The binder covers a surface of a PadR family transcriptional regulator from Actinomycetota, made up of helical segments, strands and neighboring loops. The binder is a 67-residue miniprotein that meets this surface with two helices. All structures and binding effects described here come from computation, and none has been measured.

Target sequence, possibly one domain of the protein: MGDGQVWPVEWVRAVLPLAVLRAIETGATYGYAIAARLEQSGLGTVKGGTLYPLLGRLQDAELLEAEWRAGEGGPGRKHYELTAAGRRMLRDHSERWERFTSLMQSHLLNTTKERDD

Starting binder: HRPRTPEEERDRLPEIAWLEKQIKQFEMQRSMVVRKGGESPRGKRLIAKIDRFLAELRAELRAVRAQ

The two are predicted to dock like this:
């Protein structure tokens, strides 16, 4: 009963801060939109009980800032944007994630990364 | 009242359902914390955190419903 693909929770937890920052950078700026973008990217369902505390920690670390934006005639939504530090962290850690996963793929599958010269 | 963007129109009903689900899940979590030690200092901190999330989710639900 599910979408047919389930990742170990530890893997999702490890990448989720970067995945959230990227989702926000590309325009998913409020809770539902962020969760939907993460599901579309293949991480599976991310529950509010995981998402909202993470957003709070990223905001406390000054990687995000948040603002309530009112809708016409009513209460608004909490919108998030990356800070300059958040954009730097996203860039730097995404590059390191690429190197880390390539290294671990070689190690775990007993393969050597081939260079294209 | 301003017109909704195309994305806001497509997402309205699924977003309402999603918000209702998150609120229900936080309410269930809150109830469990109250029953299993809500009077302890840790239980009180957990309840306060959950109540902050609930307040924000309920405000967002009101906003989506009002559109």
């Amino acid at each position: 009963m599910g979408d047919g693909q389930v990742w170990p929770v530890e893997w999702v937890r490890a990448v989720l801060p970067l995945a959230v920052l990227r989702a926000i950078e590309t325009g998913a700026t409020y809770g539902y939109a962020i969760a939907a973008r993460l599901e579309q990217s293949g991480l599976g369902t991310v529950k509010g009980g995981t998402l909202y505390p993470l957003l709070g920690r990223l905001q406390d670390a000054e990687l995000l800032e948040a603002e309530w934006r009112a809708g016409e005639g009513g209460p608004g939504r909490k919108h998030y944007e990356l800070t300059a530090a958040g954009r730097r962290m996203l860039r730097d850690h995404s590059e390191r994630w690429e190197r880390f996963t390539s290294l671990m793929q070689s190690h775990l599958l007993n393969t050597t990364k081939e260079r294209d010269d | 009242h301003r017109p909704r963007t195309p994305e806001e129109e497509r997402d309205r009903l699924p977003e309402i359902a999603w918000l209702e689900k998150q609120i229900k899940q936080f309410e269930m979590q809150r109830s469990m914390v109250v029953r299993k030690g809500g009077e302890s200092p840790r239980g009180k901190r957990l309840i306060a955190k959950i109540d902050r999330f609930l307040a924000e989710l309920r405000a967002e639900l009101r906003a989506v419903r009002a559109q």

Each trial alters the working design, which is the best binder so far and initially the starting sequence.

## Trial 1: Glu15→Arg

Glu15, in the binder's first helix, packs against target Tyr32 and forms a salt bridge with target Arg77. Arginine here is predicted to diminish binding and is not kept. It contacts target Tyr30 and Tyr32, but replaces the salt bridge with two nearby positive charges, the likely cost. Binder Glu60 also loses its hydrogen bond to the backbone of target Lys78.

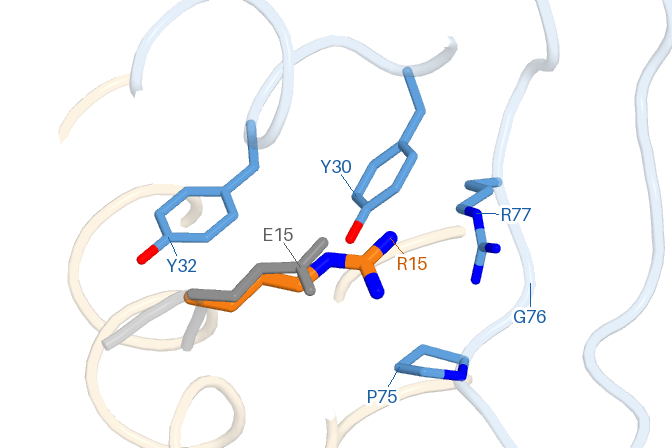
Glu15→Arg near target Tyr30, Tyr32 and Arg77, with the old side chain gray, the new one orange and target residues blue. Here and below, any dashes link polar atoms that lie close in one sampled model; the text follows the consensus of the predictions, so the two can differ.

## Trial 2: Glu15→Arg and Glu56→His

The same substitution is paired with one at Glu56, a second-helix residue that touches target Trp68 and forms a salt bridge with target Lys78. The pair is disfavored by the calculation and dropped. His56 only grazes those residues, and Glu60 loses contacts. Binder Glu8 pairs with target Arg77 instead, but the new contacts apparently do not offset the losses.

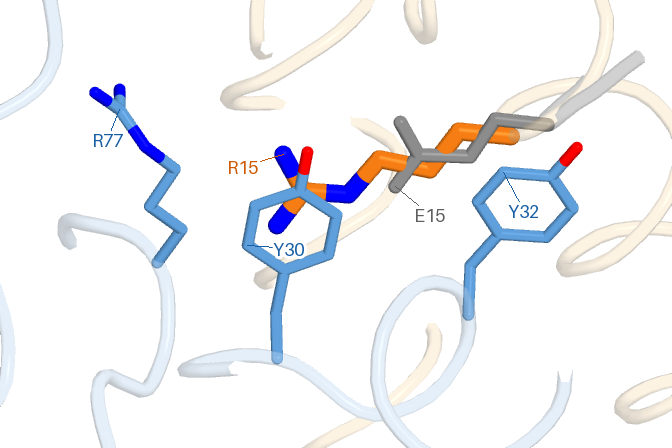
Glu15→Arg beside target Tyr30, Tyr32 and Arg77.

## Trial 3: Phe53→Tyr

Binder Phe53, in the second helix, rests on target Tyr52 and Pro53. Tyrosine is predicted to be neutral, so phenylalanine stays. The ring keeps both contacts, and the added hydroxyl brings no evident gain. Glu60 again loses its backbone hydrogen bond, suggesting that this loss alone need not be costly.

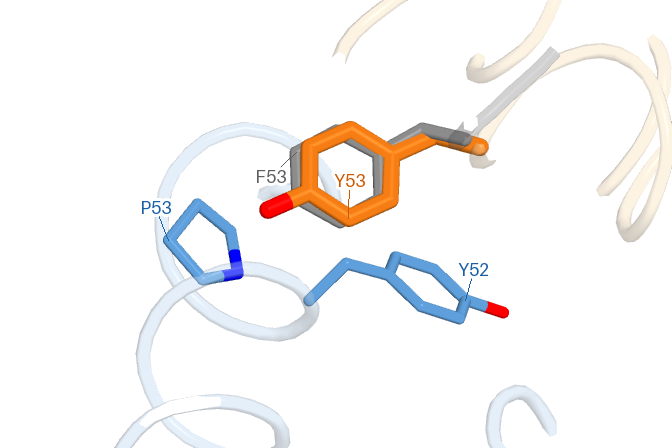
Phe53→Tyr against target Tyr52 and Pro53.

## Trial 4: Phe53→Leu

Leucine replaces the same ring over target Tyr52 and Pro53. It is predicted to be harmless but is not adopted. Leu53 touches only Tyr52, so hydrophobic contact with that residue may be enough here.

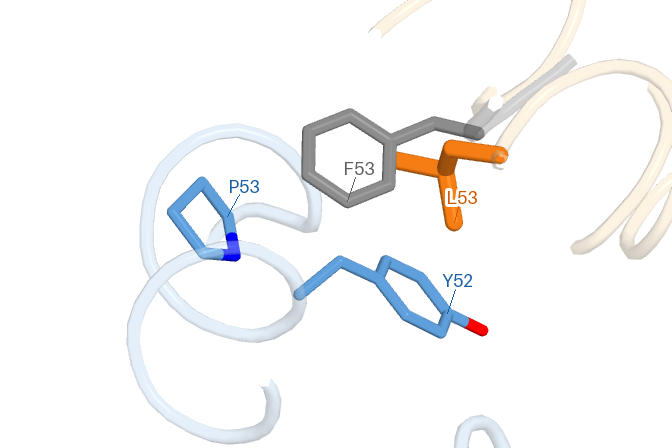
Phe53→Leu against target Tyr52 and Pro53.

## Trial 5: Met28→Glu and Ala63→Gly

Met28, in the first helix, makes no stable target contact, while Ala63, late in the second, packs against target Gly76. Together the substitutions are predicted to boost binding, and both enter the working design. Glu28 also stays clear of the target, and Gly63 brushes target Pro75. Removing a methyl group might ease the approach to this loop, but neither substitution can be credited separately.

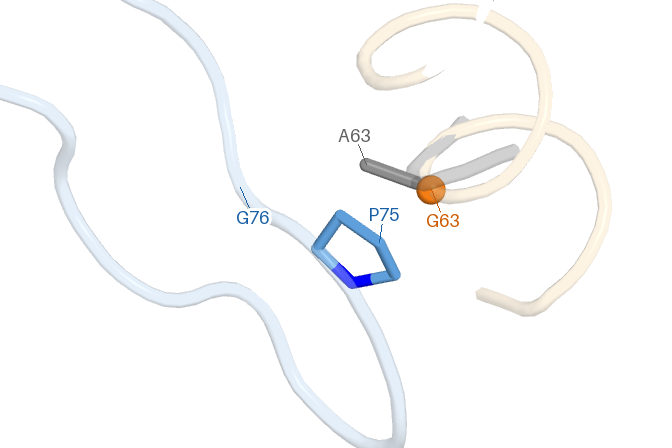
Ala63→Gly beside target Pro75 and Gly76.

## Trial 6: Glu56→Leu

Glu56 lies against target Trp68 and Lys78, forming a salt bridge with the latter. Leucine gives a better predicted binder and is carried forward. It keeps both packing contacts and adds target Tyr52, while binder Val64 and Gln67 gain contact with target Pro75. Two aromatic rings and the hydrocarbon stem of a lysine probably suit a nonpolar partner better than a charged one.

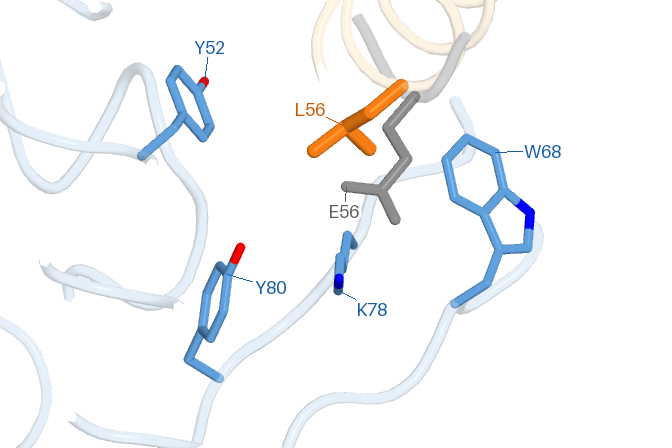
Glu56→Leu among target Tyr52, Trp68, Lys78 and Tyr80.

## Trial 7: Asp11→Glu

Asp11, in the first helix, makes only marginal contact with target Tyr32. The calculation is indifferent to glutamate, and aspartate remains. The longer side chain hydrogen bonds to Tyr32, but competition with water may leave little net gain.

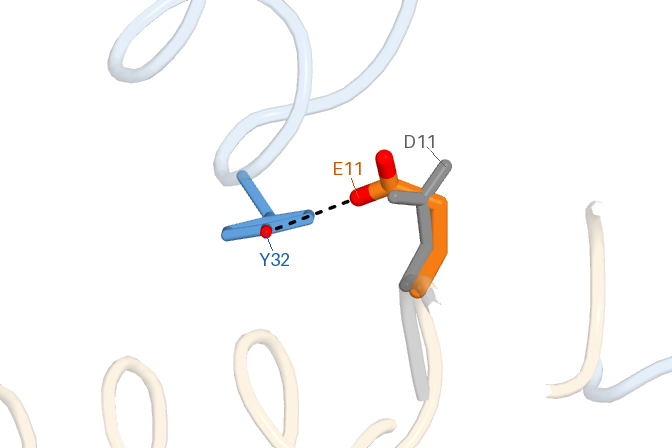
Asp11→Glu beside target Tyr32.

## Trial 8: Lys49→Glu

Lys49, in the second helix, has no persistent contact with the target. Reversing its charge is predicted to be neutral and is not retained. Glu49 likewise makes no lasting contact, which probably explains the tolerance.

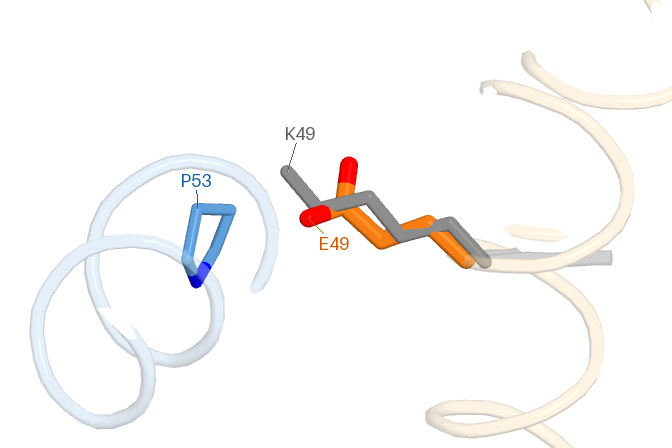
Lys49→Glu, shown with target Pro53.

## Trial 9: Leu57→Ile

Leu57, in the second helix, packs against target Tyr52. Isoleucine is predicted to be strongly deleterious, and leucine stays. Ile57 still touches Tyr52, so the contacts do not explain the result. Branching next to the backbone may fit the helix or its packing less well.

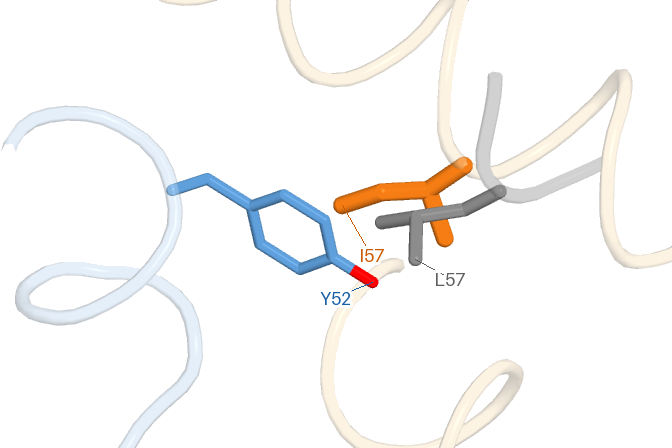
Leu57→Ile against target Tyr52.

## Trial 10: Gln67→Met

The binder's last residue, Gln67, lies beyond the second helix against target Gly74 and Pro75. Methionine leaves predicted binding about the same and is not adopted. It makes the same contacts, suggesting that the glutamine amide contributes little.

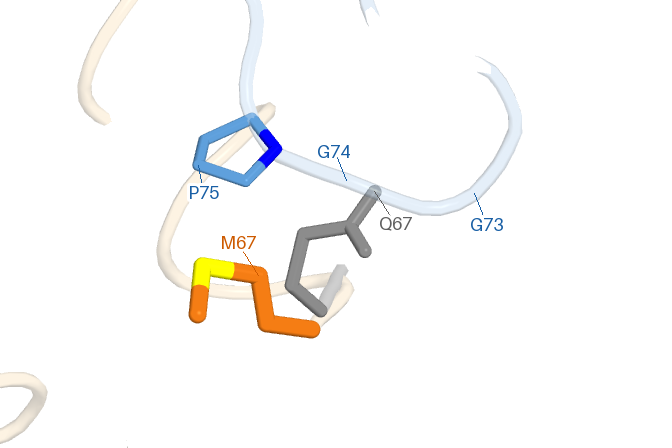
Gln67→Met beside target Gly73, Gly74 and Pro75.

## Trial 11: Pro14→Lys

Pro14 sits within the first helix and just reaches target Tyr32. Lysine is predicted to be beneficial and joins the working design. Its contact with Tyr32 is equally faint. Because proline lacks the backbone NH needed for helical hydrogen bonding, the gain may come from a more regular helix.

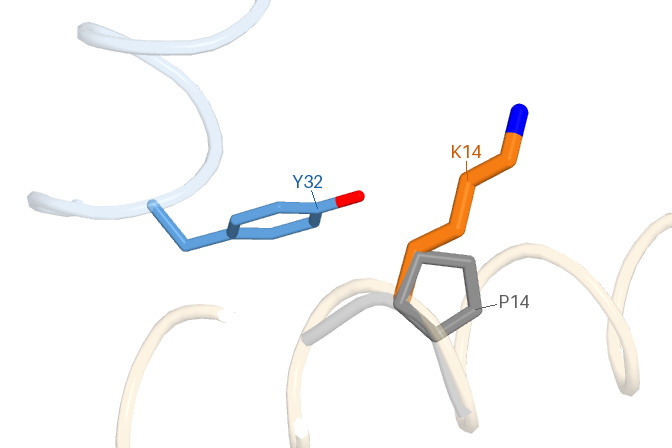
Pro14→Lys near target Tyr32.

## Trial 12: Phe26→Tyr and Glu60→Val

Phe26, in the first helix, covers target Gly48, Gly49 and Tyr52. Glu60, in the second, packs against target Trp68 and Arg77 and hydrogen bonds to the Lys78 backbone. This variant is a far poorer predicted binder and is discarded. The binder shifts, leaving Tyr26 packed and hydrogen bonded to target Gly49, and Val60 against target Tyr52. Binder Phe53, Leu56 and Ala59 each lose a contact, outweighing, it seems, a few gains. Either substitution could be responsible.

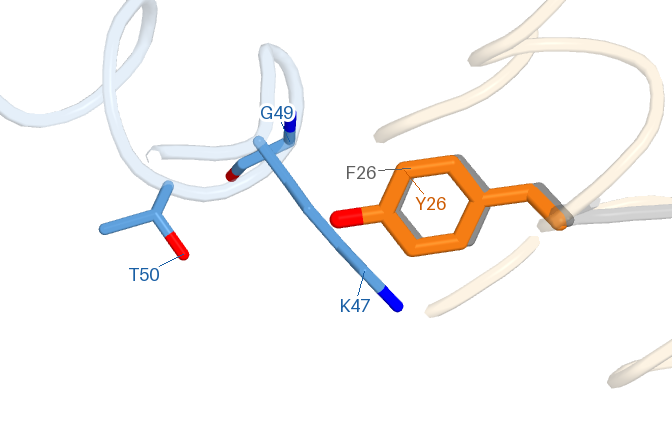
Phe26→Tyr near target Lys47, Gly49 and Thr50, with the earlier binder superimposed on the variant's pose.

## Trial 13: Lys14→Leu and Gly63→Ala

Binder Lys14 and Gly63 lightly touch target Tyr32 and Pro75, respectively. The calculation strongly disfavors the pair, and neither is kept. Leu14 and Ala63 only skim target Tyr32 and Gly76, while binder Glu60 loses target Trp68 and binder Val64 loses target Pro75. This fits a preference for glycine beside the loop, although Leu14 could also be at fault.

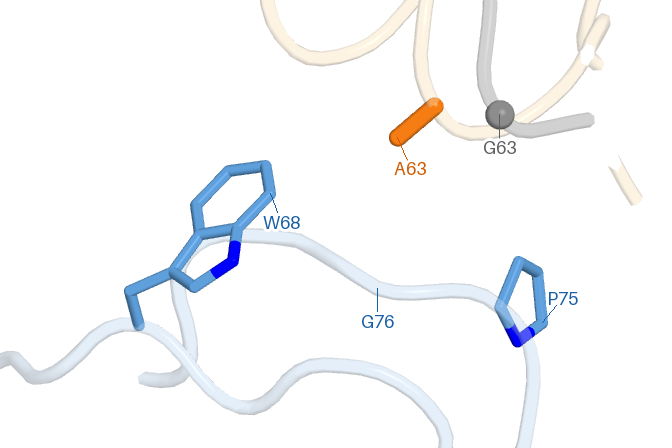
Gly63→Ala near target Trp68, Pro75 and Gly76.

## Trial 14: Glu15→Ala and Ala59→Gln

Glu15 contacts target Tyr32 and pairs with target Arg77, and Ala59, in the second helix, rests on target Trp68. The combination is predicted to diminish binding sharply and is set aside. Ala15 keeps Tyr32 but cannot form the salt bridge. Gln59 reaches target Trp68 and Pro75, while binder Val64 and Gln67 lose Pro75 and Phe26 loses target Tyr52. The missing charge, crowding by glutamine, or both may be the cause.

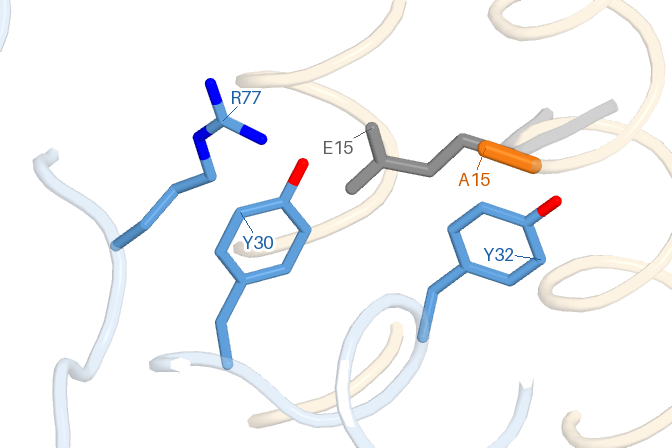
Glu15→Ala beside target Tyr30, Tyr32 and Arg77.

## Trial 15: Glu60→Trp

Glu60 lies against target Trp68 and Arg77 and accepts a hydrogen bond from the Lys78 backbone. Tryptophan is predicted to be very harmful and is rejected. No reliable binding arrangement emerges. Like valine earlier, it lacks the carboxylate that suits this basic patch, and its bulk may also be hard to accommodate.

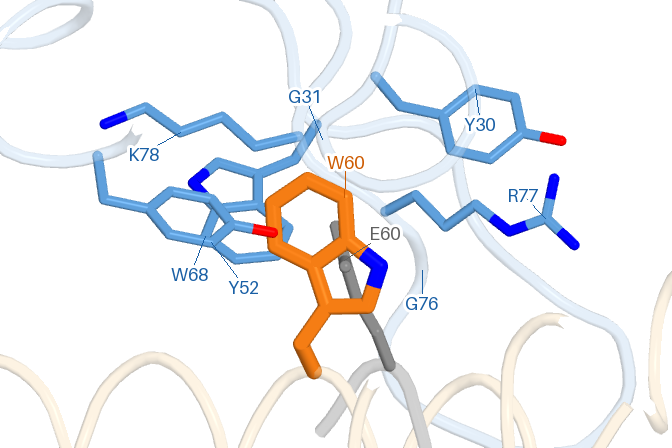
Glu60→Trp among target residues including Tyr52, Trp68, Arg77 and Lys78.

## Trial 16: Trp18→Leu and Ala59→Ile

Trp18, in the first helix, spans target Gly31, Tyr32, Ala35 and Tyr52, and Ala59 touches target Trp68. Predicted binding falls steeply, so both original residues stay. The variant cannot be placed on the target with confidence. Leucine may cover too little of the tryptophan's patch, or isoleucine may crowd Trp68.

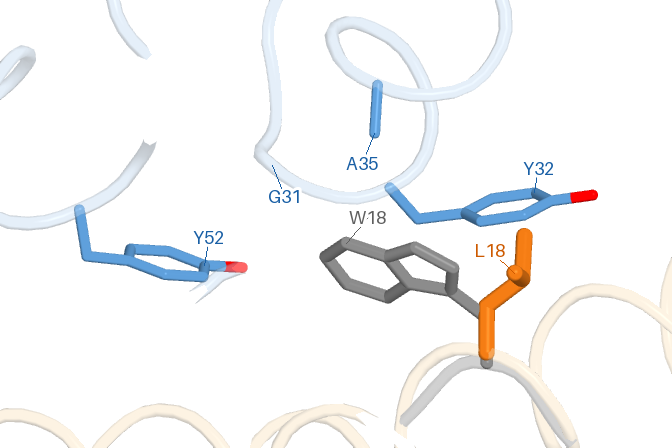
Trp18→Leu near target Gly31, Tyr32, Ala35 and Tyr52, with the variant superimposed on the earlier pose.

## Trial 17: Gln22→Tyr and Gln25→Glu

In the first helix, Gln22 hydrogen bonds to the backbone of target Gly48, and Gln25 grazes target Lys47. The pair is predicted to be highly deleterious and is not kept. Tyr22 packs against Lys47 and Gly48 without the hydrogen bond, and Glu25 makes no stable contact. The lost bond is a plausible cause, though the two effects are not separated.

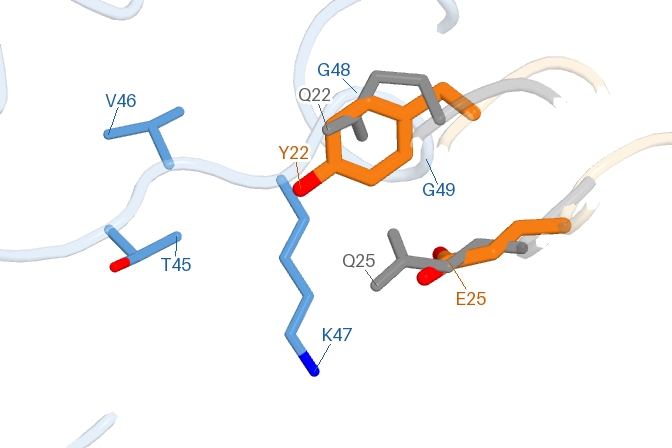
Gln22→Tyr and Gln25→Glu beside target Thr45 through Gly49.

## The resulting design

The best design comes from trial 11 and carries Pro14→Lys, Met28→Glu, Glu56→Leu and Ala63→Gly. It is a far better predicted binder than the start, with a confidently modelled interface.

Final binder: HRPRTPEEERDRLKEIAWLEKQIKQFEEQRSMVVRKGGESPRGKRLIAKIDRFLALLRAELRGVRAQ

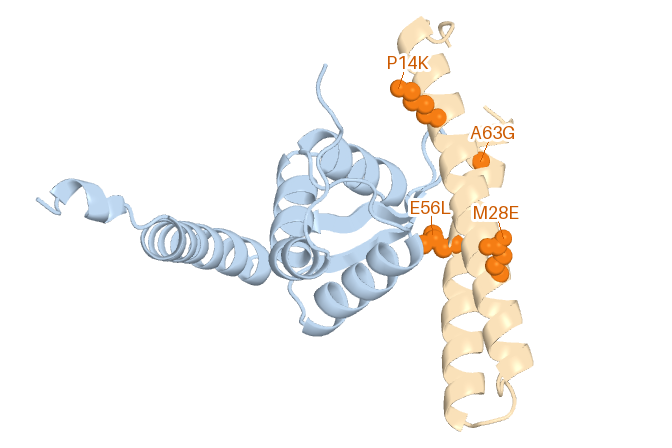
The final complex, with the target pale blue, the binder pale orange and side chains that differ from the start as orange spheres.

The predictions favor a hydrophobic center around target Tyr52, formed by binder Trp18, Phe26, Phe53, Leu56 and Leu57. Position 53 accepts tyrosine or leucine, position 56 prefers leucine to glutamate, and position 57 should avoid isoleucine. Around this center, they favor Glu15 paired with target Arg77, Glu60 at the backbone of target Lys78, and Gln22 at the backbone of target Gly48. Arginine at 15 and tryptophan at 60 are best avoided.

Small residues at binder positions 59 and 63 appear to suit target Trp68 and the Pro75 loop, and lysine is favored over proline at 14. Positions 11, 49 and 67 tolerate the substitutions tried. The case for Trp18, Gln22, Phe26, Ala59 and Gly63 is less certain, because it rests on modelled contacts and paired substitutions.